# A nanobody against a Bacteroidota acyl-CoA thioesterase

The starting design was a 117-residue nanobody (VHH) that sat against an acyl-CoA thioesterase from Bacteroidota, using its framework as well as its CDR loops. All structures and binding effects described here were computed, and none has been tested experimentally.

Target sequence: MISPHPVDIRFSDIDAFGHVHNAAYFQYFESARLYYFSQLLGDDWDWNRTGIMLVENYAQYLKPLLLNDRAKISLHVTKIGNKSFSLEYQLSVNDKIHCMGKSKLVCFDHLRKASITLPEKFKRTLEDLK

Starting nanobody: QVQLQESGGGLVQPGGSLRLSCAASGSISSINQVGWYRQAPGKQREPVAISIRDGTTYYAEPVKGRFTISRDNAQNKVYLQMNSLKPEDTAVYYCWLLDSETYEHSWGQGTQVTVSS

Predicted complex (target, then binder):
């Protein structure tokens, strides 16, 4: 099982009130996706032919994030479609949830510039993340 | 509630230096984040420098290498040494602290820094 990913909170993420800006959380979600999928699919996965594209993002802000918080983020799969899938994220500090997120993504072939049916290996990876 | 009072602002020529001081009415030794924000005319208040209780310091890119934050927990003071000042540094500077357990923050009343020839 893959451990939760450390969140890289930057000084530039801090708003005028000393909290992580709400939009910065979407970058943390993206980092989590890259971290989890690169480990599960390996270095030889052809992201140009079997990539992913974001369709929807959602965030629920439960507690603020602060500069130098030791935050971690994990994800799991909530739905698997024919060309699409859905993720849910938990961002925590000291085992308390600070943000809940959701994303919907499609599998995308960047060479053909088209969405594609989930390849079988990718679909199995998604099933293992449920 | 901790009250903050800044001092040390003023008018200075480009290339000059100023040292801002912030006196806290209570202990800052347990406060995780203390720092300085600034607000230039017509702009939003922005963070300039933040000192974490563990000794880590953070600086906004425009001030890196020119400004130095320090905290004196024994005297309940926070300082900002500002060197090589530029007209772009002209702003009201605010001392700031954040209680990481309650998420409450405190602000000083601000001190004007004007860099002009």
């Amino acid at each position: 099982m893959i451990s939760p990913h450390p969140v890289d909170i930057r000084f530039s993420d801090i708003d005028a009130f000393g909290h992580v800006h709400n939009a910065a959380y979407f970058q943390y979600f993206e980092s989590a996706r890259l971290y989890y999928f690169s480990q599960l699919l390996g270095d030889d996965w052809d992201w140009n032919r079997t990539g992913i594209m974001l369709v929807e993002n959602y965030a629920q802000y439960l507690k603020p994030l602060l500069l130098n918080d030791r935050a971690k983020i994990s994800l799991h799969v909530t739905k698997i479609g024919n060309k699409s899938f859905s993720l849910e994220y938990q961002l925590s500090v000291n085992d308390k949830i600070h943000c809940m997120g959701k994303s919907k993504l499609v599998c995308f072939d960047h060479l053909r510039k088209a969405s594609i049916t989930l390849p079988e290996k990718f679909k199995r990876t998604l099933e293992d993340l449920k | 509630q901790v009250q903050l009072q800044e001092s040390g602002g003023g008018l200075v020529q480009p290339g000059g230096s100023l040292r801002l001081s912030c006196a806290a009415s209570g202990s800052i030794s347990s406060i995780n984040q203390v720092g300085w924000y600034r607000q230039a005319p017509g702009k939003q208040r922005e963070p300039v420098a933040i000192s974490i209780r563990d000794g880590t310091t953070y600086y906004a890119e425009p001030v890196k290498g020119r400004f130095t934050i320090s905290r004196d927990n024994a005297q309940n003071k926070v300082y900002l040494q500002m060197n090589s000042l530029k007209p772009e540094d002209t702003a009201v500077y605010y001392c700031w602290l954040l209680d990481s357990e309650t998420y409450e923050h405190s602000w000083g009343q601000g001190t004007q820094v004007t860099v002009s020839s």

Residues are numbered sequentially along each chain, not by an antibody scheme. The nanobody's Pro47, Ile50, Tyr58 and Ala60 gathered around the target's Phe11. Its Tyr37 and His105 met a target loop running from Ala16 to Gly18. A second target loop, from Lys63 to Asn68, was covered by Gln33 from CDR1, Ile50, Ile52 and Tyr58 from CDR2, and Leu98 and Tyr103 from CDR3.

Each mutant was built on the running best, which began as this design, and compared with it. All mutations are in the nanobody.

## CDR2 at Phe11, and CDR3 at Leu66

The first mutant was Y58W/Y59S. Tyr58 had rested against the target's Phe11 and Leu67 and hydrogen-bonded to Asn68, while Tyr59 only grazed Phe11. The variant was predicted to be a far worse binder than the running best. It yielded no reliable bound structure, so there were no new contacts to read. Tryptophan may have been too bulky at 58, or serine may have left the loop poorly supported, but the pair could not be separated.

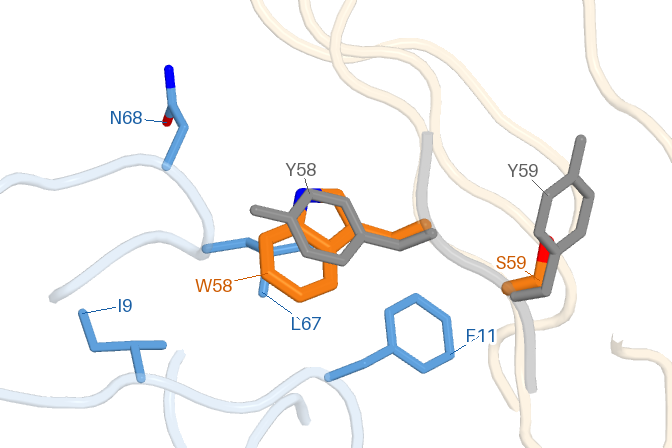
Y58W/Y59S near the target's Phe11, Leu67 and Asn68, with old side chains in gray, new ones in orange and target residues in blue. Only one of the repeated predictions is pictured each time, with dashes for its possible hydrogen bonds; only those that persist from model to model count as bonds in the text.

S100D replaced a CDR3 serine that just brushed the target's Leu66. Applied to the running best, it was roughly binding-neutral in the model. Asp100 made fuller contact with Leu66 but also brought its negative charge close to the target's Asp69. The two effects may have cancelled, and the serine stayed.

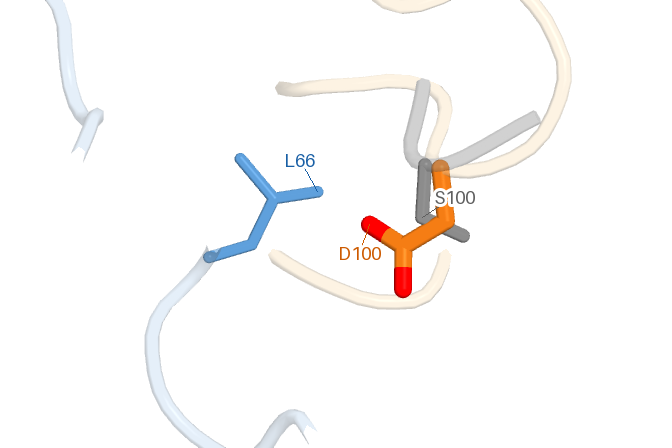
S100D beside the target's Leu66.

Y103G removed the side chain of a tyrosine that lay across the target's Lys63, Pro64 and Leu66. Honestly, the mutant looked like a big step backward in predicted binding. The model could not place it convincingly on the target. Glycine offers no surface to replace the ring and makes a loop more flexible, and either could have mattered.

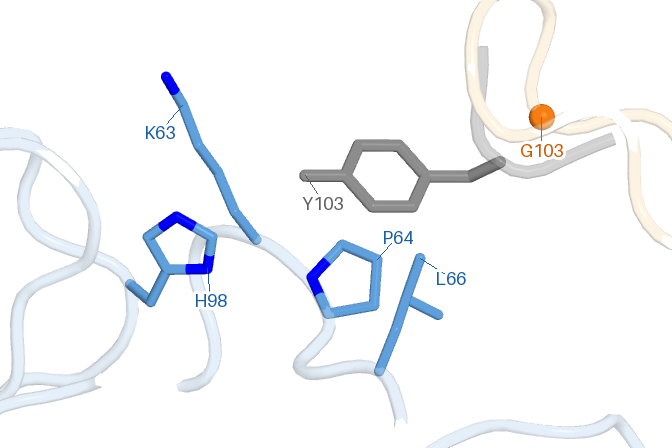
Y103G with the target's Lys63, Pro64, Leu66 and His98.

## The aliphatic contacts along the Leu66 to Asn68 stretch

I50L/I52M changed two CDR2 isoleucines. Ile50 had touched the target's Phe11 and Leu67, and Ile52 had leaned on Asn68. From what the model said, the pair likely diminished binding. Leu50 kept Phe11 but lost Leu67, while Met52 reached both Leu67 and Asn68. Handing Leu67 to a flexible methionine may have been a poor exchange for one branched side chain bridging two hydrophobic residues, though neither mutation was tried alone.

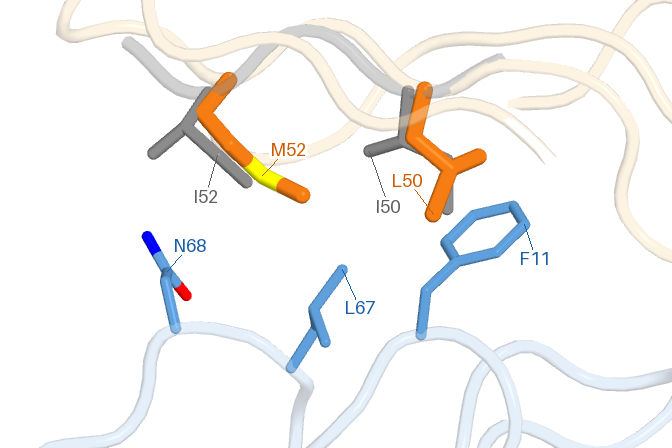
I50L/I52M with the target's Phe11, Leu67 and Asn68.

Next came L98I/Y103M in CDR3, where Leu98 had sat against the target's Leu66 and Tyr103 had spanned Lys63, Pro64 and Leu66. The predicted call was reduced binding. Ile98 still met Leu66, and Met103 held Pro64 and Leu66 but not Lys63. A thin chain probably covered this patch less well than a flat ring, although the shifted branch at 98 could also have contributed.

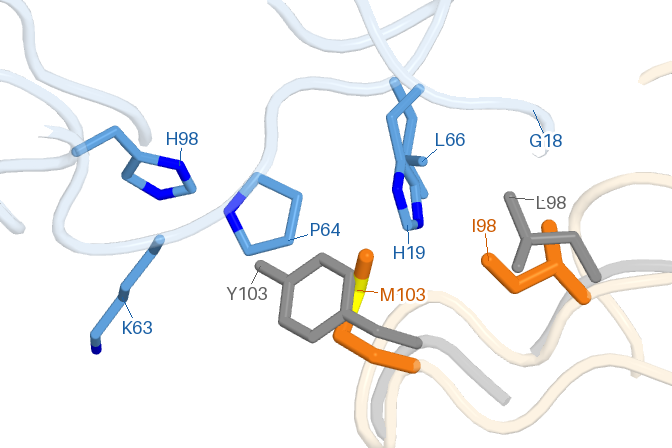
L98I/Y103M among the target's Gly18, His19, Lys63, Pro64, Leu66 and His98.

## The CDR2 tyrosines

Y59T shortened the tyrosine that only grazed the target's Phe11. This variant was expected to be about as good a binder as the running best. Thr59 remained just as peripheral, suggesting that the ring at 59 did little for the interface. The mutation was not kept.

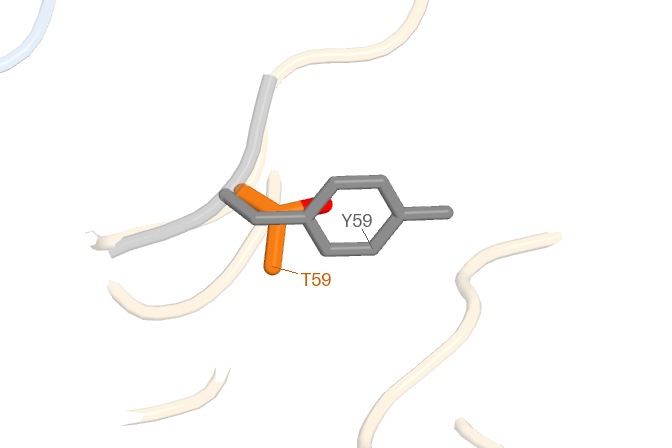
Y59T, with no target residue near enough to be drawn.

Y58M altered its neighbor, which touched the target's Phe11 and Leu67 and hydrogen-bonded to Asn68. Applied to the running best, it disfavored binding in the prediction. Met58 kept the hydrophobic contacts but lost the hydrogen bond, and the nanobody's Asp54 bonded to Asn68 instead. Since Asn68 still had a partner, the cost may have come from losing a rigid aromatic ring next to Phe11.

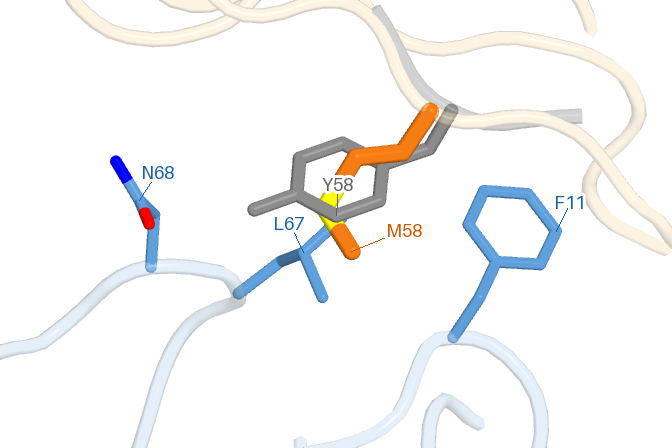
Y58M with the target's Phe11, Leu67 and Asn68.

## Around Leu66, Leu67 and Asn68

I50V/L98K changed the isoleucine that bridged the target's Phe11 and Leu67, along with the leucine that met Leu66. In the model, this mutant looked like a major setback. No trustworthy complex emerged. Valine has less reach than isoleucine, and lysine would put a charge against a greasy side chain. Either was a plausible cause, and the starting design remained the running best.

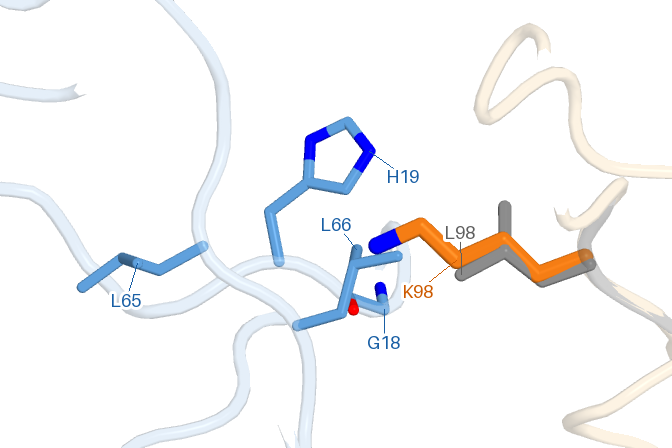
L98K, with the variant laid onto the earlier design's pose, near the target's Gly18, His19, Leu65 and Leu66.

N32D/Q33L moved to CDR1. Asn32 had no steady contact with the target, and Gln33 hydrogen-bonded to the backbone of the target's Leu67. From what the model said, the pair likely enhanced binding, and it became the running best. Asp32 formed a hydrogen bond to the target's Asn68, and Leu33 settled against the same residue. Gln33's backbone bond was gone, as was Tyr58's bond to Asn68.

A carboxylate is a good acceptor for an asparagine amide, and leucine adds nonpolar cover, so the combination may have suited Asn68 better than the old arrangement. Neither mutation could be credited alone. The result also suggested that Tyr58's hydrogen bond was replaceable.

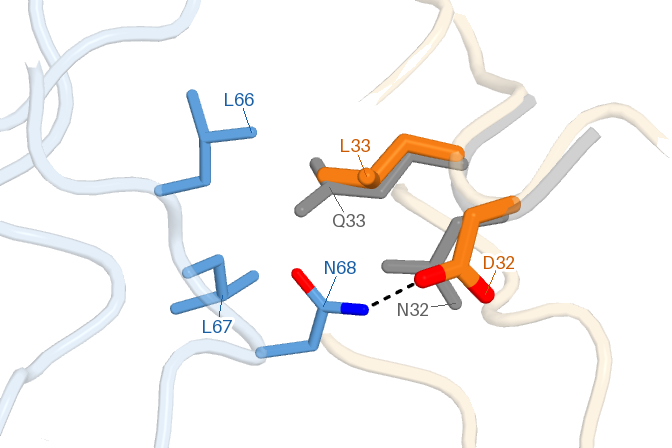
N32D/Q33L with the target's Leu66, Leu67 and Asn68.

## The Pro64 and Leu66 patch

Y103Q was made on this new background, where Tyr103 lay against the target's Pro64 and Leu66. The predicted call was sharply reduced binding. Gln103 only skimmed the target's His19 and Pro64, and the nanobody's Pro47 lost a contact it had been making with the target's Ile14. A polar amide was probably a poor cover for proline and leucine, and the distant loss hinted that the whole nanobody had shifted.

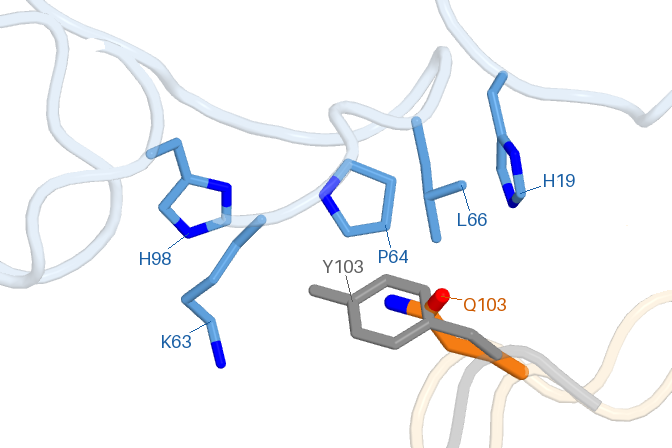
Y103Q with the target's His19, Lys63, Pro64, Leu66 and His98.

L33V/L98I swapped two leucines, Leu33 at the target's Asn68 and Leu98 at its Leu66. The variant was computed to be a much worse binder than the running best. Its position on the target could not be modeled with confidence. Both replacements branch right next to the backbone, and valine is also shorter, so they may have fitted poorly where leucine reached out. L98I had now appeared in two weaker predictions, but never by itself.

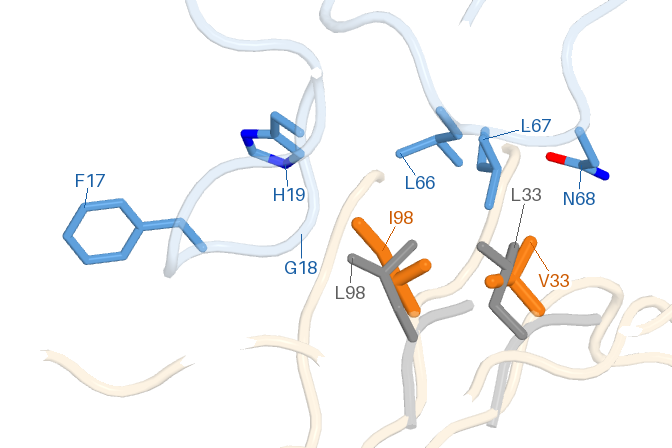
L33V/L98I with the target's Phe17, Gly18, His19, Leu66, Leu67 and Asn68.

Y103W put a larger ring in place of the tyrosine on the target's Pro64 and Leu66. Applied to the running best, it strongly disfavored modeled binding. Yet Trp103 kept both contacts, and the nanobody's Leu33 even gained one with Leu66, so the contacts did not explain the drop. Taken with glycine, methionine and glutamine, it suggested that this site depended on tyrosine's particular shape and chemistry, and that being large or aromatic was not enough.

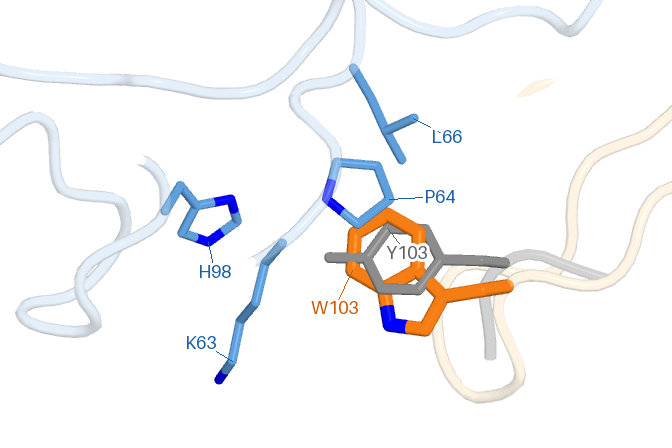
Y103W with the target's Lys63, Pro64, Leu66 and His98.

## Asn68 and the Phe17 loop

I52F/H105Q touched two separate parts of the interface. Ile52 had leaned on the target's Asn68, and His105 by now made only glancing contact with Phe17. The mutant looked like a large step backward in the predictions. The model found no dependable way to seat it, and this result alone could not show which mutation was responsible.

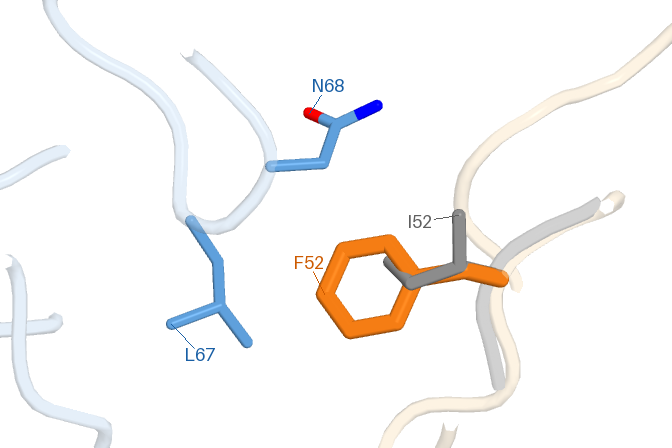
I52F, with the variant laid onto the earlier design's pose, beside the target's Leu67 and Asn68.

H105Q was then tried alone, replacing the same histidine at the edge of the target's Phe17. From what the model said, it likely enhanced binding, and it joined N32D/Q33L in the running best. Gln105 hydrogen-bonded to the backbone of Phe17. Elsewhere, the nanobody's Arg45 gained a bond to the backbone of the target's Ala16, Leu33 reached Leu66, and Tyr103 regained Lys63.

Glutamine's flexible amide could probably reach a backbone group that the stiffer histidine could not, helping the rest of the interface settle. This also pointed to I52F as the problem in the previous mutant, perhaps because a phenyl ring crowded Asn68.

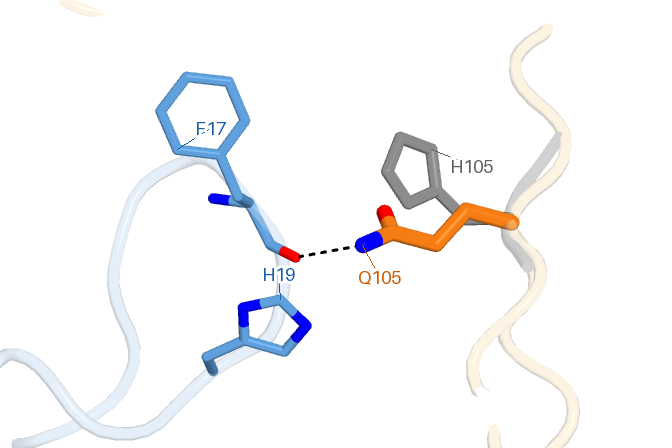
H105Q with the target's Phe17 and His19.

S100P/Q105T changed the serine that brushed the target's Leu66 and the glutamine bonded to the Phe17 backbone. The predicted call was greatly reduced binding. Pro100 stayed marginal to Leu66, and Thr105 only grazed Phe17, without the hydrogen bond. The nanobody's Arg45 lost its bond to Ala16, and its Pro47 lost Ile14. Threonine was probably too short to reach the backbone, though proline may also have distorted CDR3.

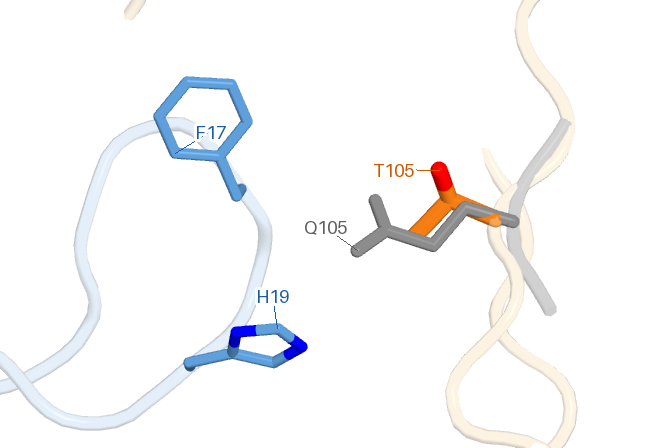
Q105T with the target's Phe17 and His19.

## The whole interface

The best design overall was N32D/Q33L/H105Q. It was predicted to bind far better than the start, with moderate confidence in the modeled interface.

Final nanobody: QVQLQESGGGLVQPGGSLRLSCAASGSISSIDLVGWYRQAPGKQREPVAISIRDGTTYYAEPVKGRFTISRDNAQNKVYLQMNSLKPEDTAVYYCWLLDSETYEQSWGQGTQVTVSS

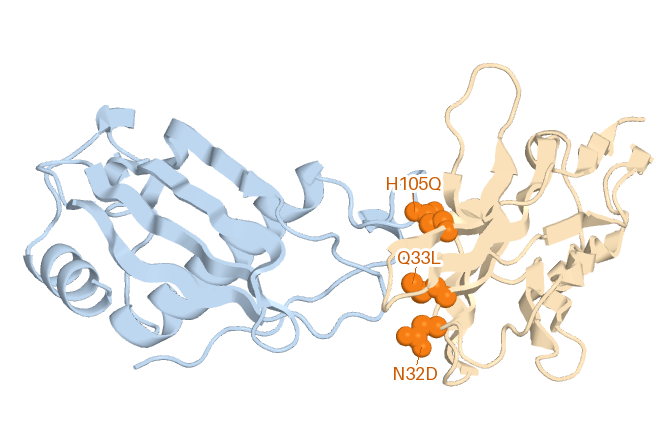
The final complex, with the target in pale blue, the nanobody in pale orange and side chains that differ from the start as orange spheres.

The predictions favored hydrophobic cover for the target's Phe11 and Leu67. The nanobody's Ile50 and Tyr58 spanned both, with Pro47 and Ala60 also around Phe11. Along the rest of that target loop, they favored tyrosine at 103 over Lys63, Pro64 and Leu66, leucines at 33 and 98 against Leu66, and Leu33 and Ile52 beside Asn68. Asp32 arrived with Leu33, but its bond to Asn68 was not among the final model's contacts, so its own value remained uncertain.

At the target's Asp15 to Gly18 loop, the predictions favored polar side chains long enough to reach the backbone. Tyr37 bonded to Asp15 and Gly18, Arg45 to Ala16, and Gln105 to Phe17, while Trp96 and Leu98 lay against Gly18.

The clearest things to avoid, by these predictions, were the tested replacements for Tyr103, methionine at 58 and, by inference, phenylalanine at 52. Shortening 33, 50 or 105, or changing Leu98, was disfavored only in paired mutations, so those warnings are less certain. Thr59 and Asp100, at the rim, were tolerated but brought no predicted gain.